Side-chain replacements in a minibinder against a type II restriction endonuclease

The target is a type II restriction endonuclease from Gammaproteobacteria, or possibly one domain of it: MNNKPVLLEPACLKTLTAVEAHPNRSNQHEFNGVAALKTIFGTDKSKHVGRFSVRGSTVVDEVTVTWYESRESSPTRSEYRLYFQTNAVMALAVAGDDILIGLDKRGVLNFILMK

The starting design is a 76-residue minibinder: LSIRIFLKDNAEGIEDVIIKMKLDDGATAIFVAEIFEGPIIAIPKGMKKKDRKLLEELIKGAEAYVDKEEAKLKAQ

This is the structural model for those sequences.
Amino acid sequence: MNNKPVLLEPACLKTLTAVEAHPNRSNQHEFNGVAALKTIFGTDKSKHVGRFSVRGSTVVDEVTVTWYESRESSPTRSEYRLYFQTNAVMALAVAGDDILIGLDKRGVLNFILMK
Amino acid sequence: LSIRIFLKDNAEGIEDVIIKMKLDDGATAIFVAEIFEGPIIAIPKGMKKKDRKLLEELIKGAEAYVDKEEAKLKAQ
Repeated sequence: MNNKPVLLEPACLKTLTAVEAHPNRSNQHEFNGVAALKTIFGTDKSKHVGRFSVRGSTVVDEVTVTWYESRESSPTRSEYRLYFQTNAVMALAVAGDDILIGLDKRGVLNFILMK
Repeated sequence: LSIRIFLKDNAEGIEDVIIKMKLDDGATAIFVAEIFEGPIIAIPKGMKKKDRKLLEELIKGAEAYVDKEEAKLKAQ
């Protein structure tokens, strides 16, 4: 029997950079280019529990993620970053992998790594 | 509006069908159909009804393909 479908809505696709894909080596635990997630998190700094998983695998982890606006770019541009705690799923990520970030039907914040 | 449909080998060497639909506002809707797995559907905020209907039709085609491939693998 096919497994139950996973619907993430709203959701964002992020293609991982080398910095994002190797957080233990880069000492950076952030997703960049995630302004689309403002529709989930709003504009204020906030913390959330995220369920990380690898698609087609039993590897799962739950960690805190922190949403915040960075002022490093320009005063006329909003730049949002999503910090994530060290977790087993992101330890498996490589540059070029896609990660799906979004809310499922139960309102759980999901991070699904697509190898 | 651009649409990419492609096959990607998973960790077990079985092919997934992936639909990426890039919308006019730059957002991407994604459908992944995996052989012997449940699909993933990821929908960006504010997706227009016409684009969602098109994605749903593409999903039907991808699911039919996966069902056919599953049947072949079971018959082997």

The binder's fourth strand pairs with a target strand, forming backbone hydrogen bonds to target Val6, Leu8 and Ala11. Beside it, binder side chains cover a hydrophobic patch of target Leu13, Leu100, Ile112 and Met114, while target Glu9, Arg55 and Asp98 provide salt bridges. All structures and binding outcomes here come from computational prediction, not measurement. Each replacement is made in the best binder so far, called the working design, and judged against it.

1. The first design has histidine in place of Ile43, which rests against target Glu9 and forms backbone hydrogen bonds with target Leu8 and Ala11. The result is a large predicted loss. The binder can no longer be placed reliably, so contacts offer no explanation, although histidine may support the paired strand less well than a β-branched isoleucine.

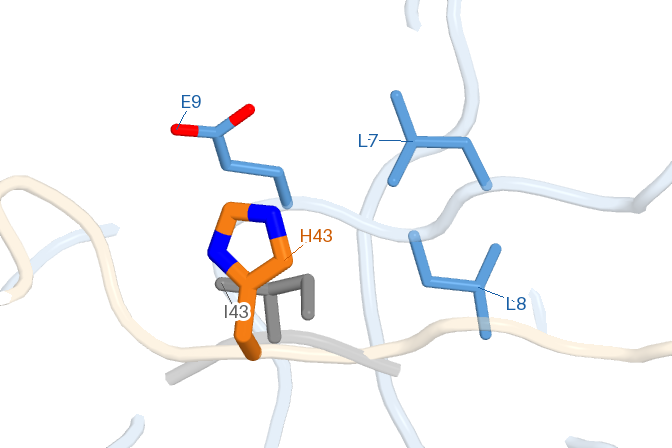
Histidine in place of Ile43 near target Leu7, Leu8 and Glu9, with the old side chain gray, the new one orange and target residues blue. Here and below, any dashes link polar atoms that lie close in one sampled model; the text goes by what most predictions agree on, which may be fewer bonds.

2. Valine in place of Ile30 shortens a side chain that lies against target Leu13 and Leu100. Predicted affinity increases, and this becomes the working design. Val30 keeps both contacts, and binder Lys20 now also reaches Leu13. The smaller side chain may let the sheet settle more closely on the patch.

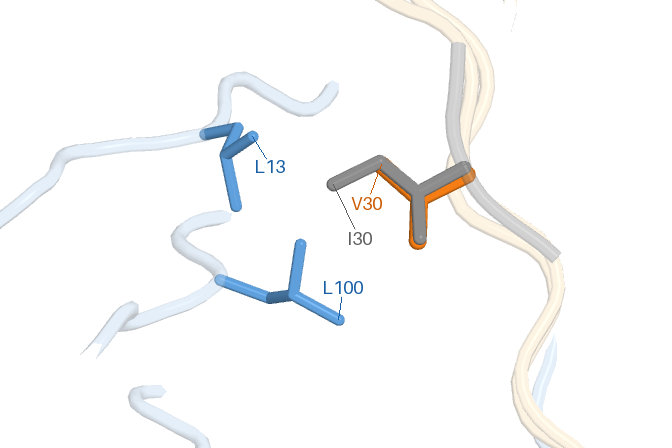
Valine in place of Ile30, with target Leu13 and Leu100.

3. Glutamine in place of Ile40 puts a polar group where the binder meets target Arg55 and Ile112. The prediction is essentially unchanged, and Ile40 stays. Gln40 finds no lasting partner and the binder adopts a different pose, so the tie need not mean that glutamine suits the original site.

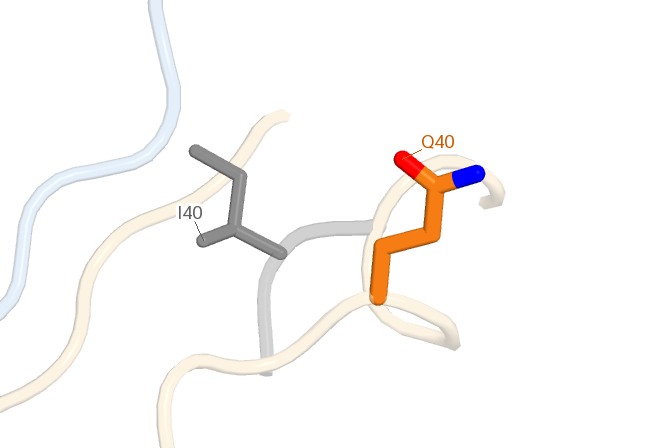
Glutamine in place of Ile40, with the old binder superimposed on the new pose.

4. Alanine in place of Glu12 trims a loop residue that has no stable contact with the target. This design comes out far ahead in the prediction and is carried forward. Ala12 sits against target Gly56, and their backbones form a hydrogen bond. A small, uncharged side chain probably allows the two loops to approach.

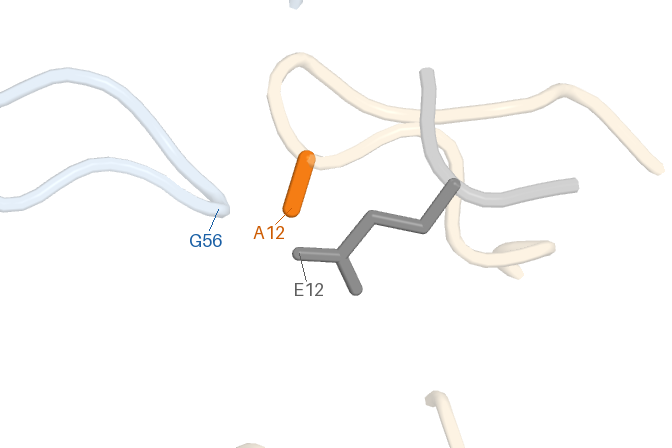
Alanine in place of Glu12 beside target Gly56, with the old binder superimposed on the new pose.

5. Glutamine in place of Gly38 adds a side chain where the binder's backbone hydrogen-bonds to target Arg55. The predicted effect is negative. Gln38 keeps that bond, touches target Lys4, Pro5 and Val6, and bonds to the Lys4 backbone. However, binder Asp16 and Glu37 lose salt bridges to Arg55, while Glu34 gains one, and Ala12 no longer nestles against target Gly56. Glycine may permit a loop shape worth more than the added contacts.

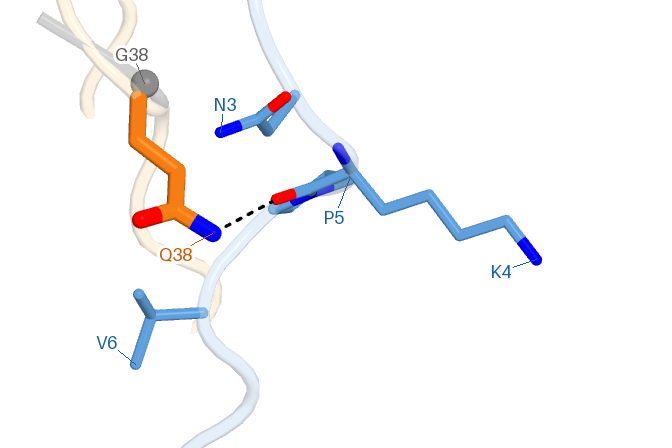
Glutamine in place of Gly38, with target Asn3, Lys4, Pro5 and Val6.

6. Valine in place of Pro39 alters a residue that touches target Pro5 and pairs with the backbone of target Val6. Predicted affinity decreases sharply. Val39 preserves both interactions, but binder Ala12 loses target Gly56, and binder Glu37 loses its salt bridge to Arg55. Proline's rigid ring probably helps position the neighboring loops.

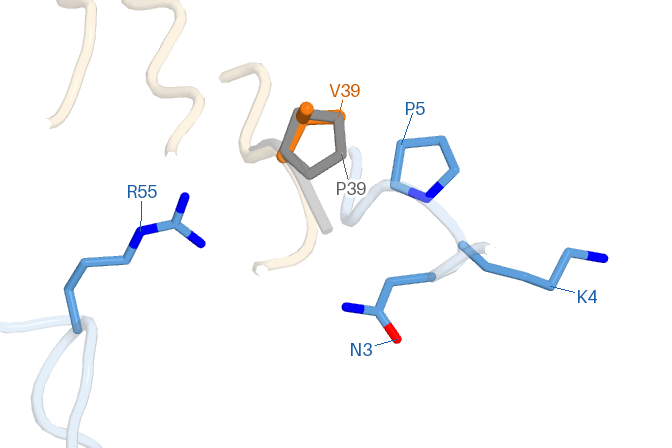
Valine in place of Pro39, with target Asn3, Lys4, Pro5 and Arg55.

7. Tyrosine in place of binder Ala11 enlarges a residue that only grazes target Val54 through Ser57 and Lys115. The predicted effect is neutral, and alanine remains. The ring lies against target Val54, Ser57, Leu92 and Lys115, so there is apparently room for it, but the extra contact brings no clear benefit.

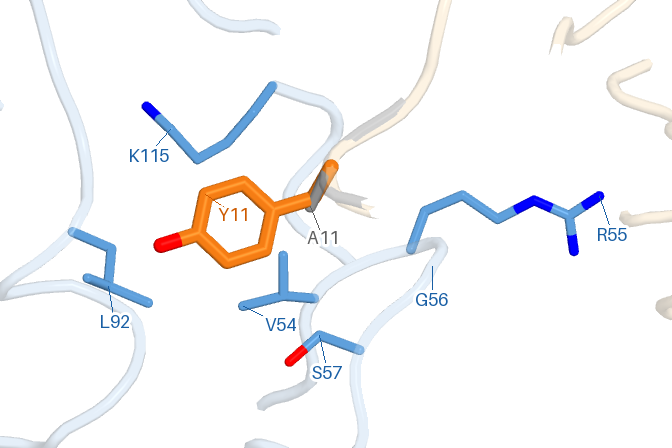
Tyrosine in place of Ala11, with target Val54 through Ser57, Leu92 and Lys115.

8. Threonine in place of Ile41 changes a strand residue that touches target Leu7 and pairs with the backbones of Val6 and Leu8. This is a much poorer predicted binder. The pose shifts, Thr41 merely brushes target Lys105, and binder Lys20 and Thr28 leave target Leu13, though new contacts form elsewhere. Since threonine is also β-branched, isoleucine's hydrophobic bulk seems to matter.

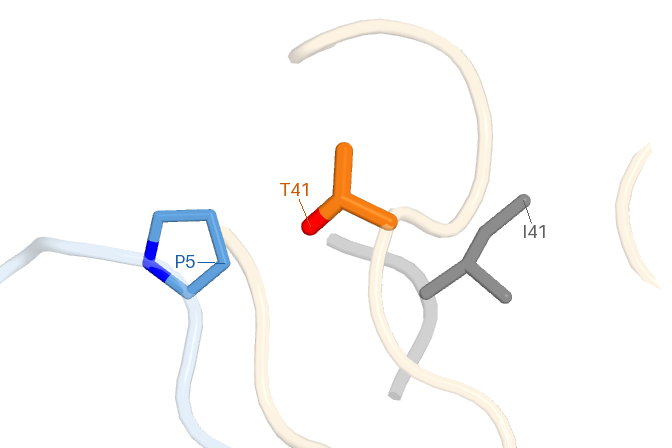
Threonine in place of Ile41 near target Pro5, with the old binder superimposed on the new pose.

9. This design combines glutamine in place of Pro39, which touches target Pro5, with lysine in place of Arg52, which forms a salt bridge to target Glu9. It comes out behind in the prediction. Lys52 keeps the bridge, and Gln39 keeps the backbone bond to Val6 but loses Pro5. Binder Glu37 again loses its bridge to target Arg55, which suggests the missing proline is responsible, though the two effects cannot be separated.

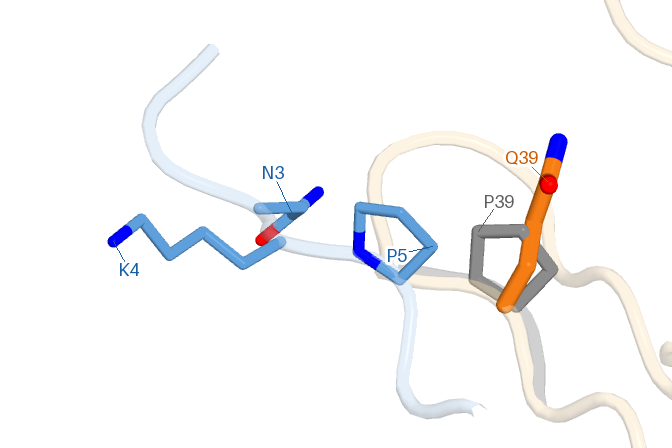
Glutamine in place of Pro39, with target Asn3, Lys4 and Pro5.

10. Tyrosine in place of Glu37 removes a carboxylate that pairs with target Arg55 and bonds to the backbone of target Gly56. A large predicted loss follows. Tyr37 touches Gly56 and still bonds to it, but the salt bridge disappears, as does the hold of binder Ala12 on Gly56. Both lost charge and crowding by the ring may contribute.

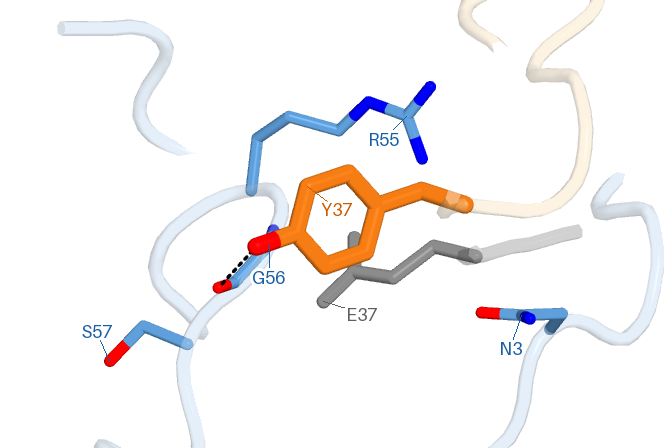
Tyrosine in place of Glu37, with target Asn3, Arg55, Gly56 and Ser57.

11. Arginine in place of Ile40 brings a positive charge to the contact with target Arg55 and Ile112. Predicted affinity decreases. Arg40 has no stable partner, and the binder shifts off target Leu13 as its Lys8 takes over target Asp98 from Lys20. Like glutamine, arginine fails to hold the original pose, and repulsion from Arg55 may explain why it fares worse.

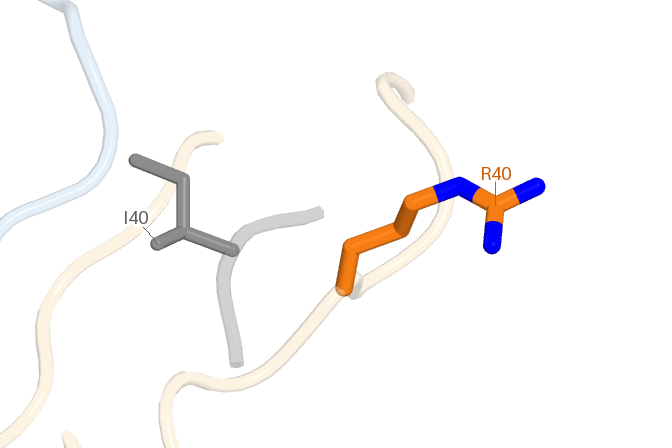
Arginine in place of Ile40, with the old binder superimposed on the new pose.

12. Glutamate in place of Ile41 puts a charge in the paired strand, at its contact with target Leu7. The predicted effect is negative. As with threonine, the pose shifts, this position loses its backbone pairing, and the binder contacts with target Leu13 from Lys20 and Thr28 are lost. Both results suggest that a nonpolar side chain keeps the strands aligned.

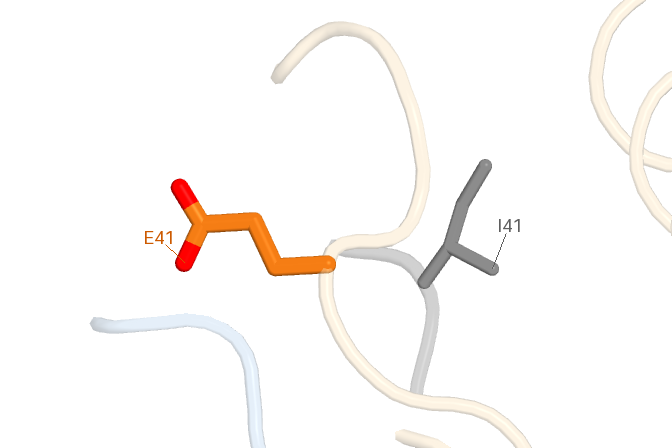
Glutamate in place of Ile41, with the old binder superimposed on the new pose.

13. Phenylalanine in place of Ala12 enlarges the residue that touches and hydrogen-bonds to target Gly56. The design is a poorer predicted binder. Phe12 still touches Gly56, but the backbone bond is gone, along with the bridge from binder Asp16 to target Arg55. Like the original glutamate, the ring is probably too large for a close approach.

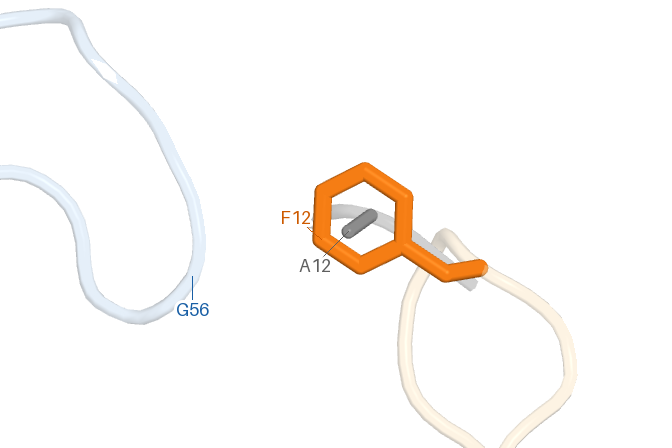
Phenylalanine in place of Ala12, with target Gly56.

14. Asparagine in place of Glu34, which only skims target Arg55, comes with alanine in place of Lys45, which touches target Pro10 and Thr39. The pair gives a predicted gain and enters the working design. Asn34 makes only glancing contacts, and Ala45 keeps Thr39. Binder Glu37 now lies against target Arg55 and Gly56, and binder Ala11 forms a backbone bond with target Lys115, although Ala12 leaves Gly56. The loops may be better seated overall, but neither replacement can be credited alone.

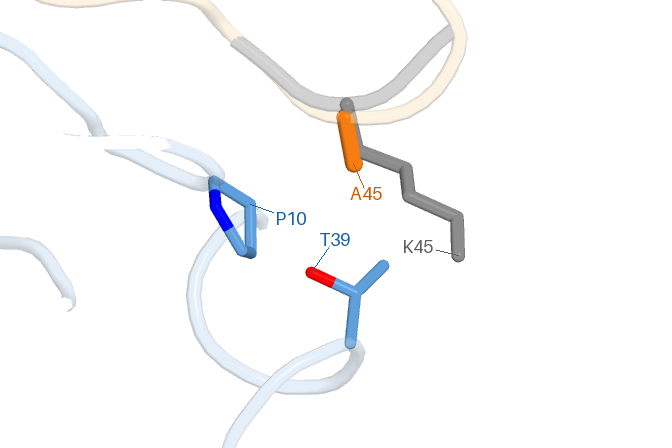
Alanine in place of Lys45, with target Pro10 and Thr39.

15. Tyrosine in place of binder Ala11 returns, now that the alanine touches target Lys115 and bonds to its backbone. Predicted affinity holds about level, and alanine is kept. Tyr11 contacts target Val54, Ser57 and Lys115, and binder Ala12 touches Gly56 again. The loss of the Lys115 backbone bond and of Glu37's bridge to target Arg55 may offset these additions.

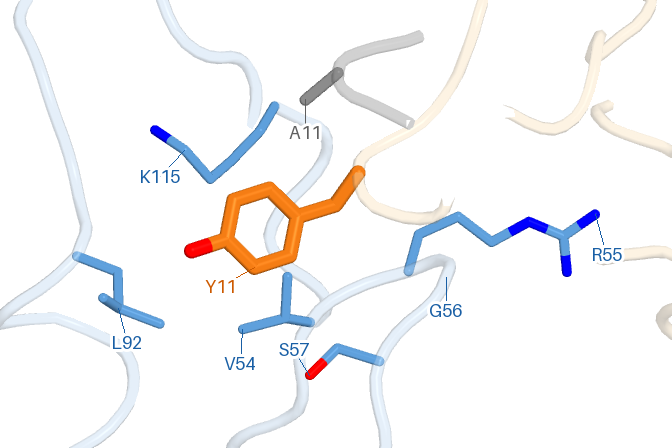
Tyrosine in place of Ala11, with target Val54 through Ser57, Leu92 and Lys115.

16. Valine in place of Asp67 changes a helix residue that hydrogen-bonds to the backbone of target Met1. The prediction hardly moves, and Asp67 stays. Val67 makes no lasting contact, suggesting that this bond to a probably mobile chain end contributes little.

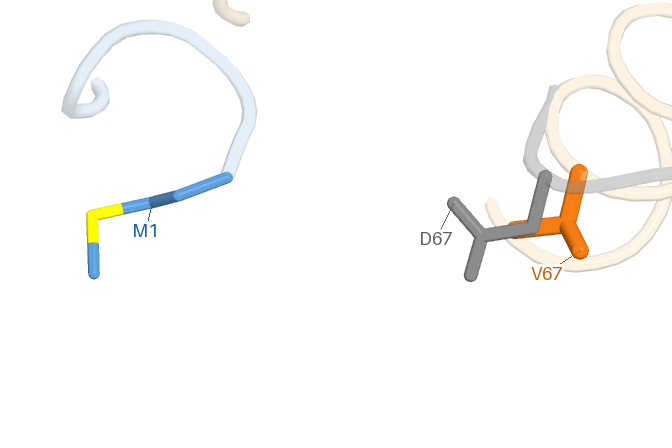
Valine in place of Asp67, with target Met1.

Design 14, carrying Ala12, Val30, Asn34 and Ala45, is the best overall, with a confidently modelled interface and a large predicted gain over the start: LSIRIFLKDNAAGIEDVIIKMKLDDGATAVFVANIFEGPIIAIPAGMKKKDRKLLEELIKGAEAYVDKEEAKLKAQ

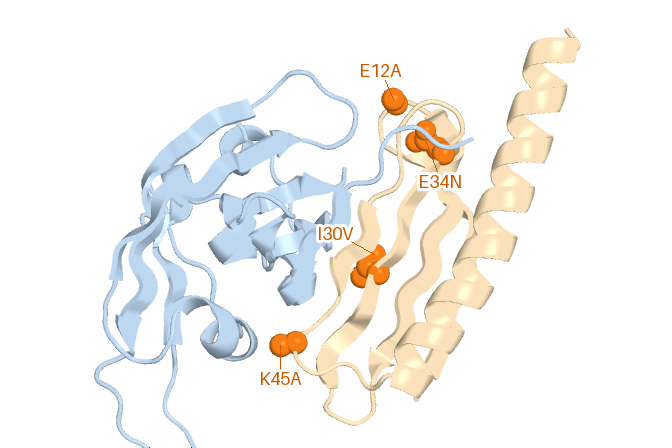
The final complex, with the target pale blue, the binder pale orange and side chains that differ from the start as orange spheres.

Against this target, the predictions favor a binder strand paired with the backbone from target Val6 to Ala11, with hydrophobic, β-branched Ile41 and Ile43. Beside it, compact nonpolar side chains at binder Val30, Val32, Ile40 and Ala42 cover the hydrophobic patch, while Lys20 and Arg52 pair with target Asp98 and Glu9. Near target Arg55 and Gly56, they favor an acidic binder residue at 37, glycine and proline at 38 and 39, and a small residue at 12. Asn34 and Ala45 are favored as a pair, whereas binder positions 11 and 67 tolerate the replacements tried. The predictions argue against polar residues at 41 and 43, positive charge at 40, aromatic rings at 12 and 37, and added contacts that disturb the loops around target Arg55.